Changing a Nanobody Against a CHP02436-Containing Protein

The starting design is a nanobody that rests its binding loops, CDR1 to CDR3, against helices of a CHP02436-containing protein from Gemmatimonadaceae. All structures and binding effects here come from computation rather than measurement.

Target: MATGDFRDLIVWQRSQELLREVYRLNRQLPPEERYEMGSQLRRAAGSVSSNIAEGHSSAYRKVFLAQLSSAHASLKEVDNHLISAVTVGHLYPEDVADALALSDEVSRMLRVMRRKLGG

Starting nanobody, numbered sequentially: QVQLQESGGGLVQAGDSLRLSCAASGRLSNVIYVGWFRQAPGKEREFVAGIFLRIGGTHYADFVKGRFTISRDNVKNTVYLQMNSLKPEDTAVYYCAALTAKRGTYRFRSKYYWGQGTQVTVSS

In CDR1, Ile32 and Tyr33 lie against target Ala97 and Pro93. In CDR2, Phe52 covers a hydrophobic patch of target Ile83, Val86, Pro93, Val96 and Leu100, while Arg54 forms a salt bridge with target Asp104. CDR3 meets an acidic stretch that includes target Glu94, Asp98 and Glu105. Each candidate is built on and compared with the reference, the best design so far.

1. Problem: Give a verdict on I32T, R103Y and Y112Q together: tighter, looser or the same predicted binding? Solution: Much looser. In the reference, Ile32 touches target Ala97, while in CDR3, Arg103 pairs with target Glu17 and Glu105, and Tyr112 hydrogen-bonds to target Glu94. The candidate gives up hydrophobic surface and a positive charge, but it has no reliable pose, so no single change can be blamed.

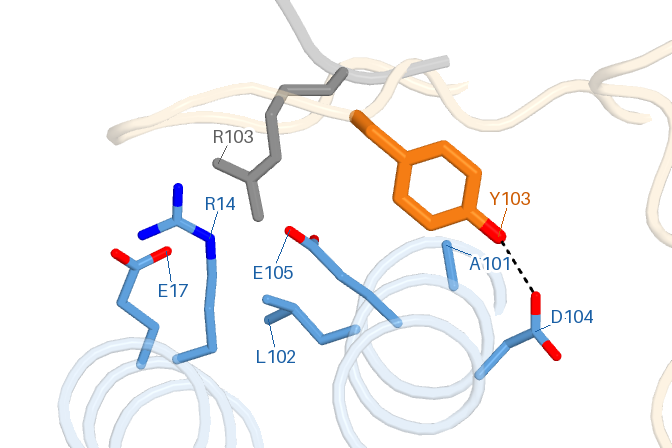
R103Y near target Arg14, Glu17 and Glu105, with the old side chain gray, the new one orange and target residues blue. Each close-up shows one of several predicted models, with close polar atoms joined by dashes; some don't hold up in repeat predictions, and the text doesn't count them.

2. Problem: Is the F108Y candidate predicted to bind more strongly? Solution: No, it appears comparable. This CDR3 ring still lies on target Asp98, Ala101 and Leu102, and its new hydroxyl hydrogen-bonds to Glu105. The nanobody's Arg103 loses its salt bridge to that glutamate, perhaps cancelling the gain. The reference stays.

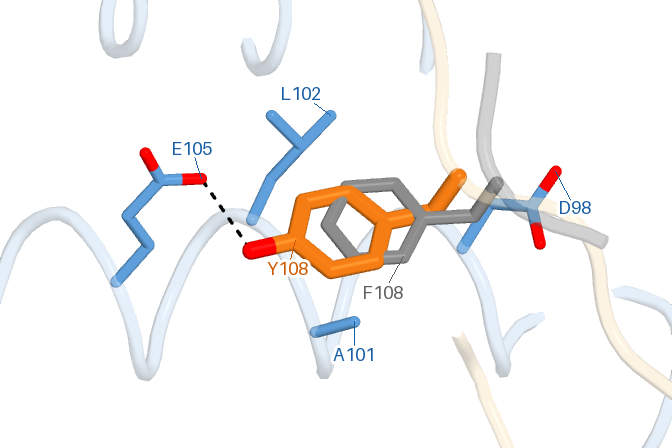
F108Y beside target Asp98, Ala101, Leu102 and Glu105.

3. Problem: Estimate whether I55H with S110W improves, impairs or maintains binding. Solution: Likely improves. In CDR2, His55 keeps isoleucine's contact with target Ile83 but loses Asp79. In CDR3, Ser110 only grazes target Ala97, whereas the broad Trp110 ring rests on both Glu94 and Ala97. The added surface may help, though the changes are not separated. Both enter the reference.

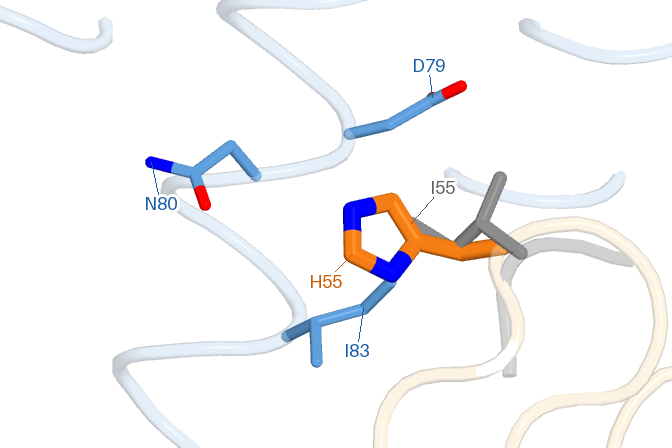
I55H beside target Asp79, Asn80 and Ile83.

4. Problem: Classify the predicted effect of Y33T on binding as increased, decreased or unchanged. Solution: Greatly decreased. Tyr33 in CDR1 leans on target Pro93, and with threonine no dependable pose emerges. A short, polar side chain probably cannot cover the nonpolar proline ring.

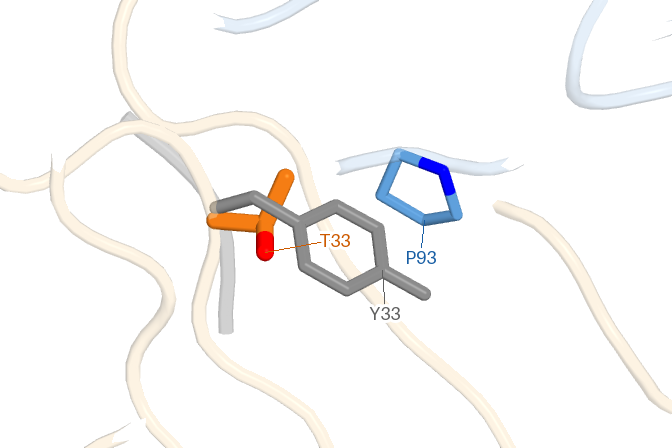
Y33T near target Pro93, with the candidate overlaid on the reference pose.

5. Problem: Does F52Y with R107K give tighter, looser or the same predicted binding? Solution: Far looser. Phe52 occupies the target's hydrophobic patch, and Arg107 in CDR3 sits near the like-charged target Arg24. Lysine keeps that charge, while tyrosine brings a hydroxyl to nonpolar surroundings, which may be costly. Without a trustworthy pose, the cause remains open.

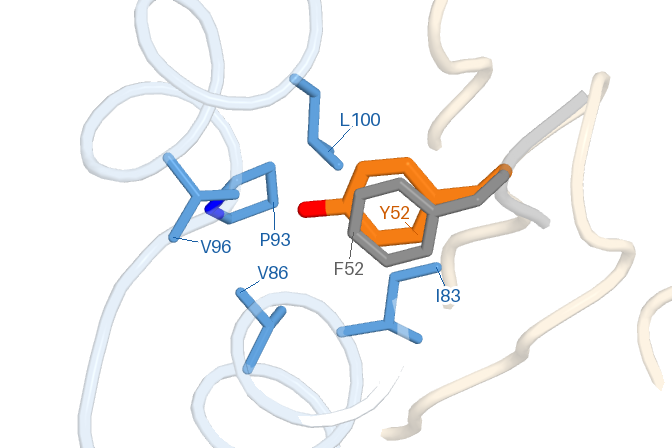
F52Y among target Ile83, Val86, Pro93, Val96 and Leu100.

6. Problem: Is the candidate with I32F, F52Q and Y112W predicted to bind more strongly? Solution: No, it appears to bind far more weakly. No convincing pose is found. Larger rings replace Ile32, on target Ala97 and Leu100, and Tyr112, on target Glu94, while polar glutamine replaces Phe52 at the hydrophobic patch. Crowding or lost nonpolar contact could be responsible.

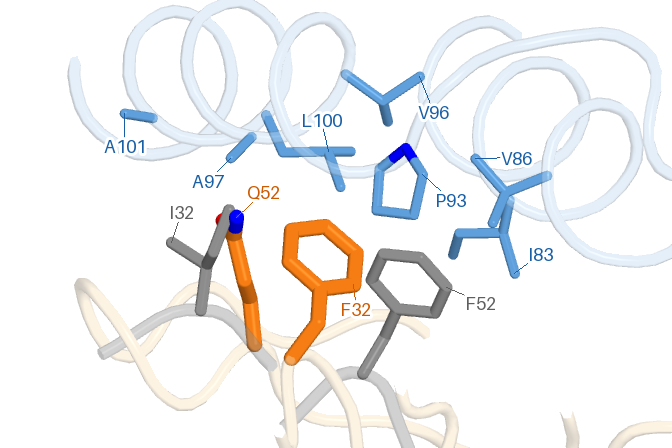
F52Q and I32F near target Ile83, Val86, Ala97 and Leu100.

7. Problem: Estimate whether Y33I, R54Y and L99W together improve, impair or maintain binding. Solution: They likely impair it severely. The changes remove the ring on target Pro93 and the charge paired with target Asp104, and add bulk where Leu99 of CDR3 fits against target Pro93, Glu94 and Ala97. The pose is too uncertain to show which matters.

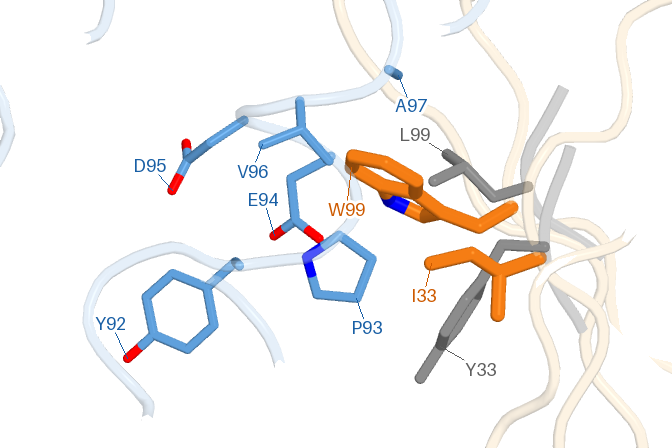
L99W and Y33I near target Pro93, Glu94 and Ala97, overlaid on the reference pose.

8. Problem: Classify predicted binding after T58S as increased, decreased or unchanged. Solution: Essentially unchanged. Thr58 in CDR2 merely brushes target Thr87, and serine makes no lasting contact, so the missing methyl group seems to matter little. The reference stays.

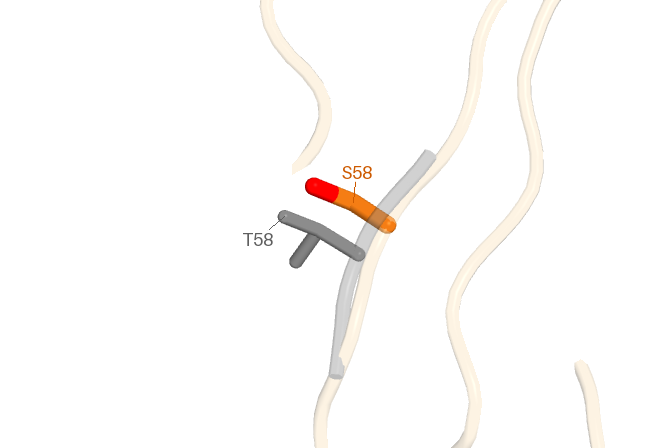
T58S, with no target residue close enough to draw.

9. Problem: Give a verdict on Y33D with F108Y: tighter, looser or the same predicted binding? Solution: Much looser. The candidate has no reliable pose. Since Tyr108 is tolerated in candidate 2, suspicion falls on Asp33, which replaces the ring on target Pro93 with a short, negative side chain facing an already acidic surface.

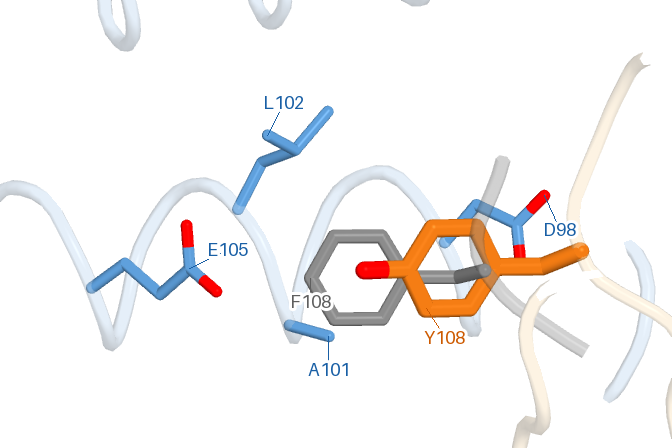
F108Y near target Asp98, Ala101, Leu102 and Glu105, overlaid on the reference pose.

10. Problem: Is the candidate with S29D, R107E and W110S predicted to bind more strongly? Solution: No, it appears to bind more weakly. Position 29 in CDR1 makes no stable contact either way. Glu107 removes the like-charge encounter with target Arg24 but finds no partner. Ser110 only skims target Glu94 and Ala97, which tryptophan covers, and Phe108 loses target Asp98 and Ala101. Reduced CDR3 packing plausibly outweighs small gains elsewhere.

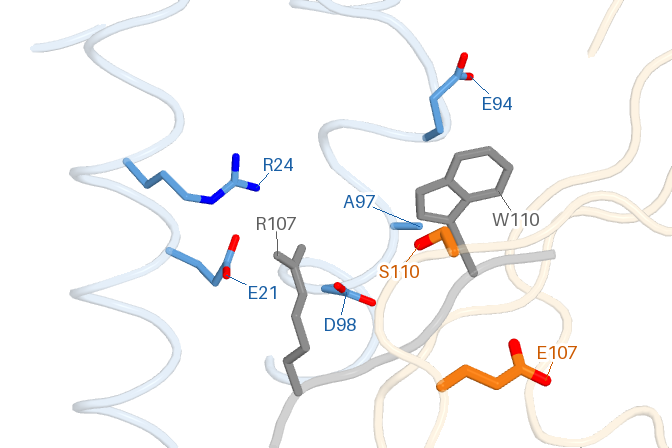
W110S and R107E near target Arg24, Glu94, Ala97 and Asp98.

11. Problem: Estimate whether F108Y alone improves, impairs or maintains binding in the current reference. Solution: Likely improves. As in candidate 2, Tyr108 hydrogen-bonds to target Glu105 and Arg103 loses that partner. This time His55 also packs against and hydrogen-bonds to target Asp79, although Ile32 leaves target Ala97. The benefit may therefore depend on the earlier changes. Tyr108 joins the reference.

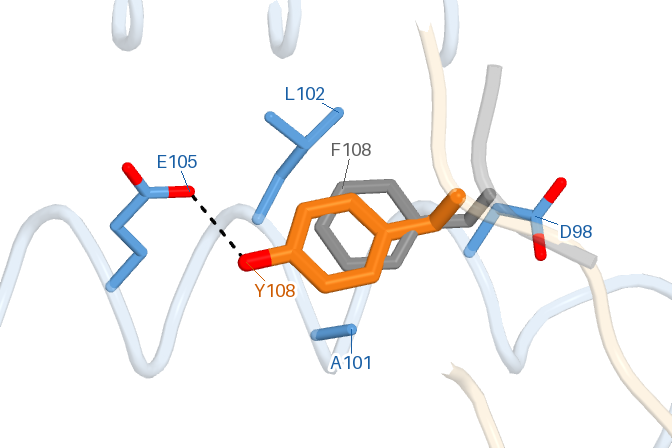
F108Y against target Asp98, Ala101, Leu102 and Glu105.

12. Problem: Classify the predicted effect of F52W, G57A and A101S on binding as increased, decreased or unchanged. Solution: Increased. Trp52 covers the same hydrophobic patch as phenylalanine with a larger ring, and position 57 in CDR2 still only grazes target Ile83. In CDR3, Ser101 keeps alanine's contact with target Ala97 and adds a hydrogen bond to Asp98, which Trp110 now also touches. The credit cannot be divided, and all three changes are carried forward.

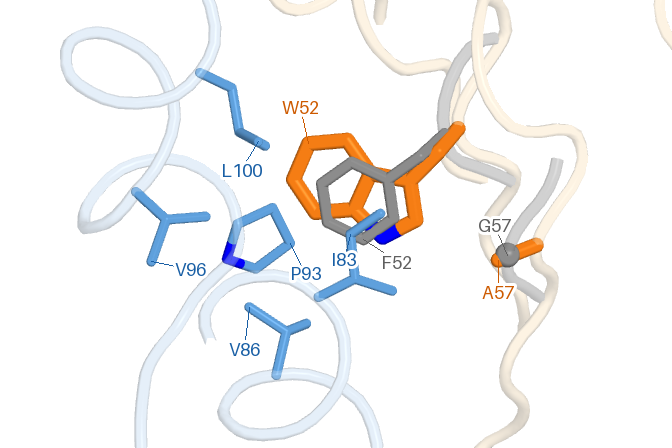
F52W and G57A near target Ile83, Val86, Pro93, Val96 and Leu100.

13. Problem: Does S101P give tighter, looser or the same predicted binding? Solution: Far looser. Proline loses serine's contacts with target Ala97 and Asp98. Nearby, Leu99 leaves target Ala97 and Arg103 leaves target Arg14, suggesting that proline's constrained backbone reshapes CDR3.

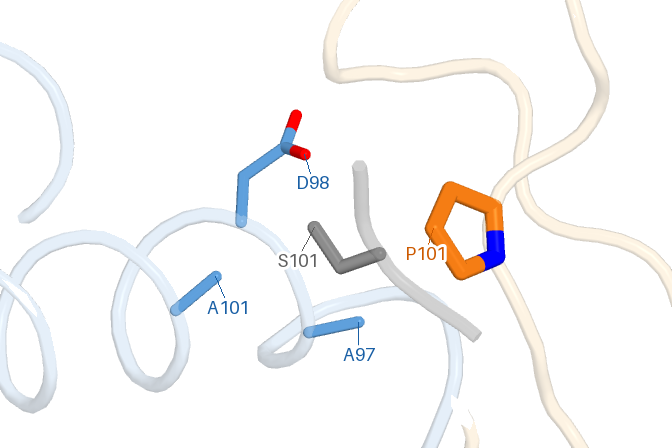
S101P near target Ala97, Asp98 and Ala101.

14. Problem: Is the Y112K candidate predicted to bind more strongly? Solution: No, it appears to bind more weakly. Lysine still touches target Glu94 and swaps tyrosine's hydrogen bond for a salt bridge, but Trp110 loses its packing on target Asp98. The ring may support the loop in a way that a flexible, charged chain cannot.

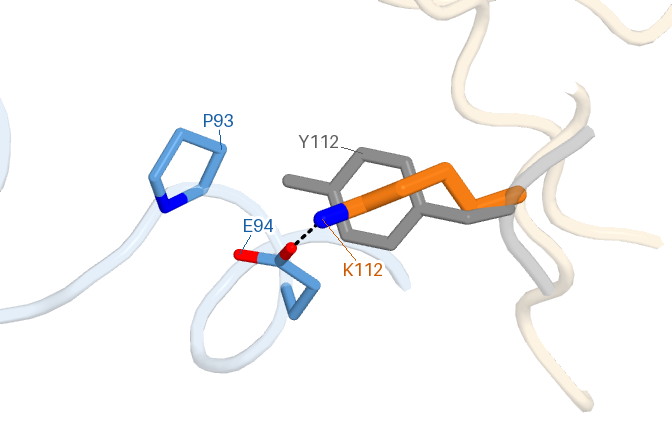
Y112K beside target Pro93 and Glu94.

15. Problem: Estimate whether Y33L improves, impairs or maintains binding. Solution: Likely maintains. Leucine takes over tyrosine's contact with target Pro93, and neighboring Ile32 gains target Leu100 and Ala101. Set beside the threonine result, this suggests a need for nonpolar reach rather than an aromatic ring. The reference keeps Tyr33.

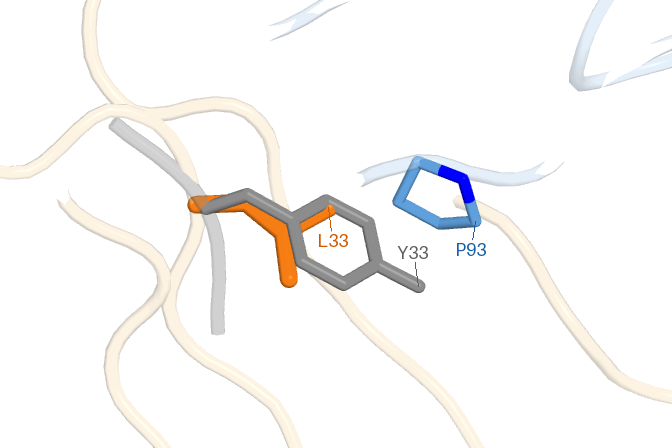
Y33L beside target Pro93.

16. Problem: Classify predicted binding after S101P with R103K as increased, decreased or unchanged. Solution: Sharply decreased. Pro101 again loses target Ala97 and Asp98, and Lys103 keeps neither arginine's salt bridge to target Glu17 nor its contact with Arg14. Proline alone produces a large predicted loss, so lysine's share is unclear.

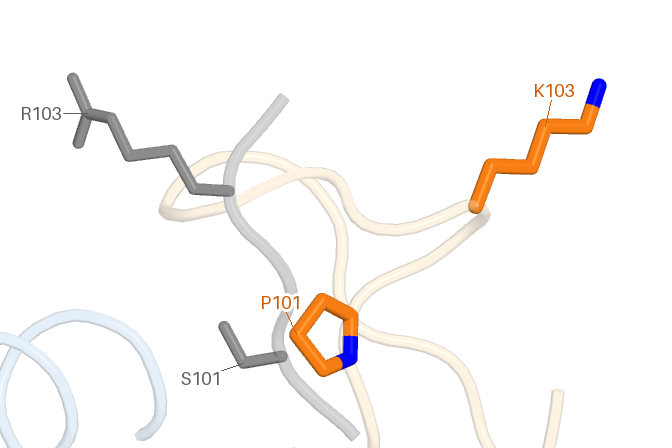
R103K and S101P with the old nanobody overlaid on the new pose, and no target residue close enough to draw.

17. Problem: Give a verdict on I32V, H59L and Y108N together: tighter, looser or the same predicted binding? Solution: Much looser. The shorter Val32 loses target Ala97, and Leu59 in CDR2 only brushes target Val86, where histidine packs. Asn108 hydrogen-bonds to target Asp98 but gives up tyrosine's contacts with Ala101, Leu102 and Glu105. New polar bonds apparently cannot offset the combined loss of packing.

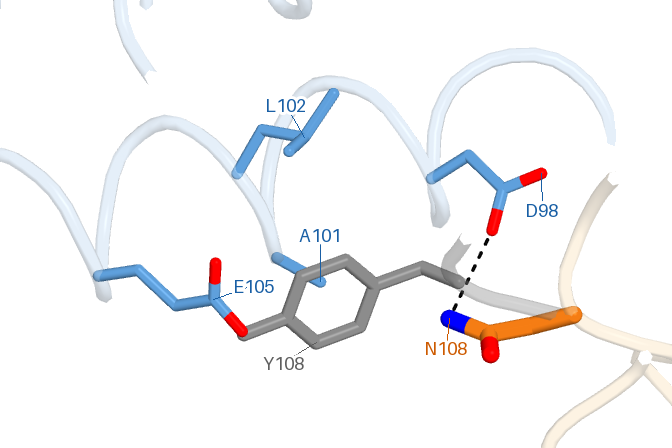
Y108N near target Asp98, Ala101, Leu102 and Glu105.

The best design overall is candidate 12, carrying F52W, I55H, G57A, A101S, F108Y and S110W. Its interface is modelled with confidence, and it is predicted to bind far better than the starting design.

Final nanobody: QVQLQESGGGLVQAGDSLRLSCAASGRLSNVIYVGWFRQAPGKEREFVAGIWLRHGATHYADFVKGRFTISRDNVKNTVYLQMNSLKPEDTAVYYCAALTSKRGTYRYRWKYYWGQGTQVTVSS

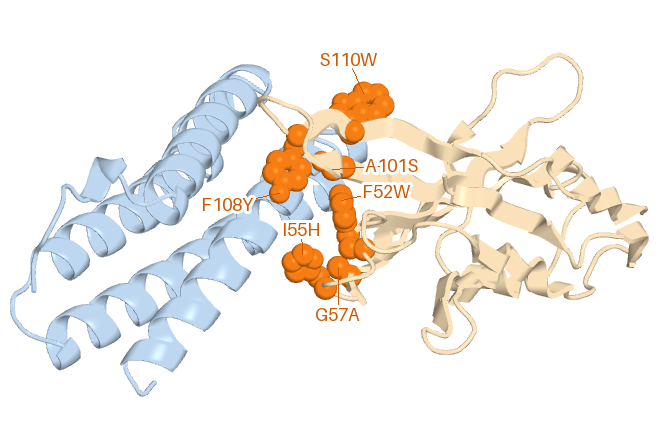
The final complex, with the target pale blue, the nanobody pale orange and the changed side chains as orange spheres.

For this target, the predictions favor broad packing edged with hydrogen bonds to acidic residues. On the nanobody, that means tryptophan or phenylalanine at 52 over the hydrophobic patch, tyrosine or leucine at 33 against target Pro93, and a small residue such as serine at 101 beside target Ala97 and Asp98. CDR3 does best with Tyr108 reaching target Glu105, and with Trp110 and Tyr112 at target Glu94. His55 supplies a hydrogen bond to target Asp79. Ile32, His59 and Leu99 add packing, and Arg54 and Arg103 supply salt bridges, though none of these six is changed on its own.

The predictions disfavor short polar or acidic side chains at 33, proline at 101 and lysine at 112. More tentatively, they argue against polar groups at 52 and against shrinking the rings at 108 and 110.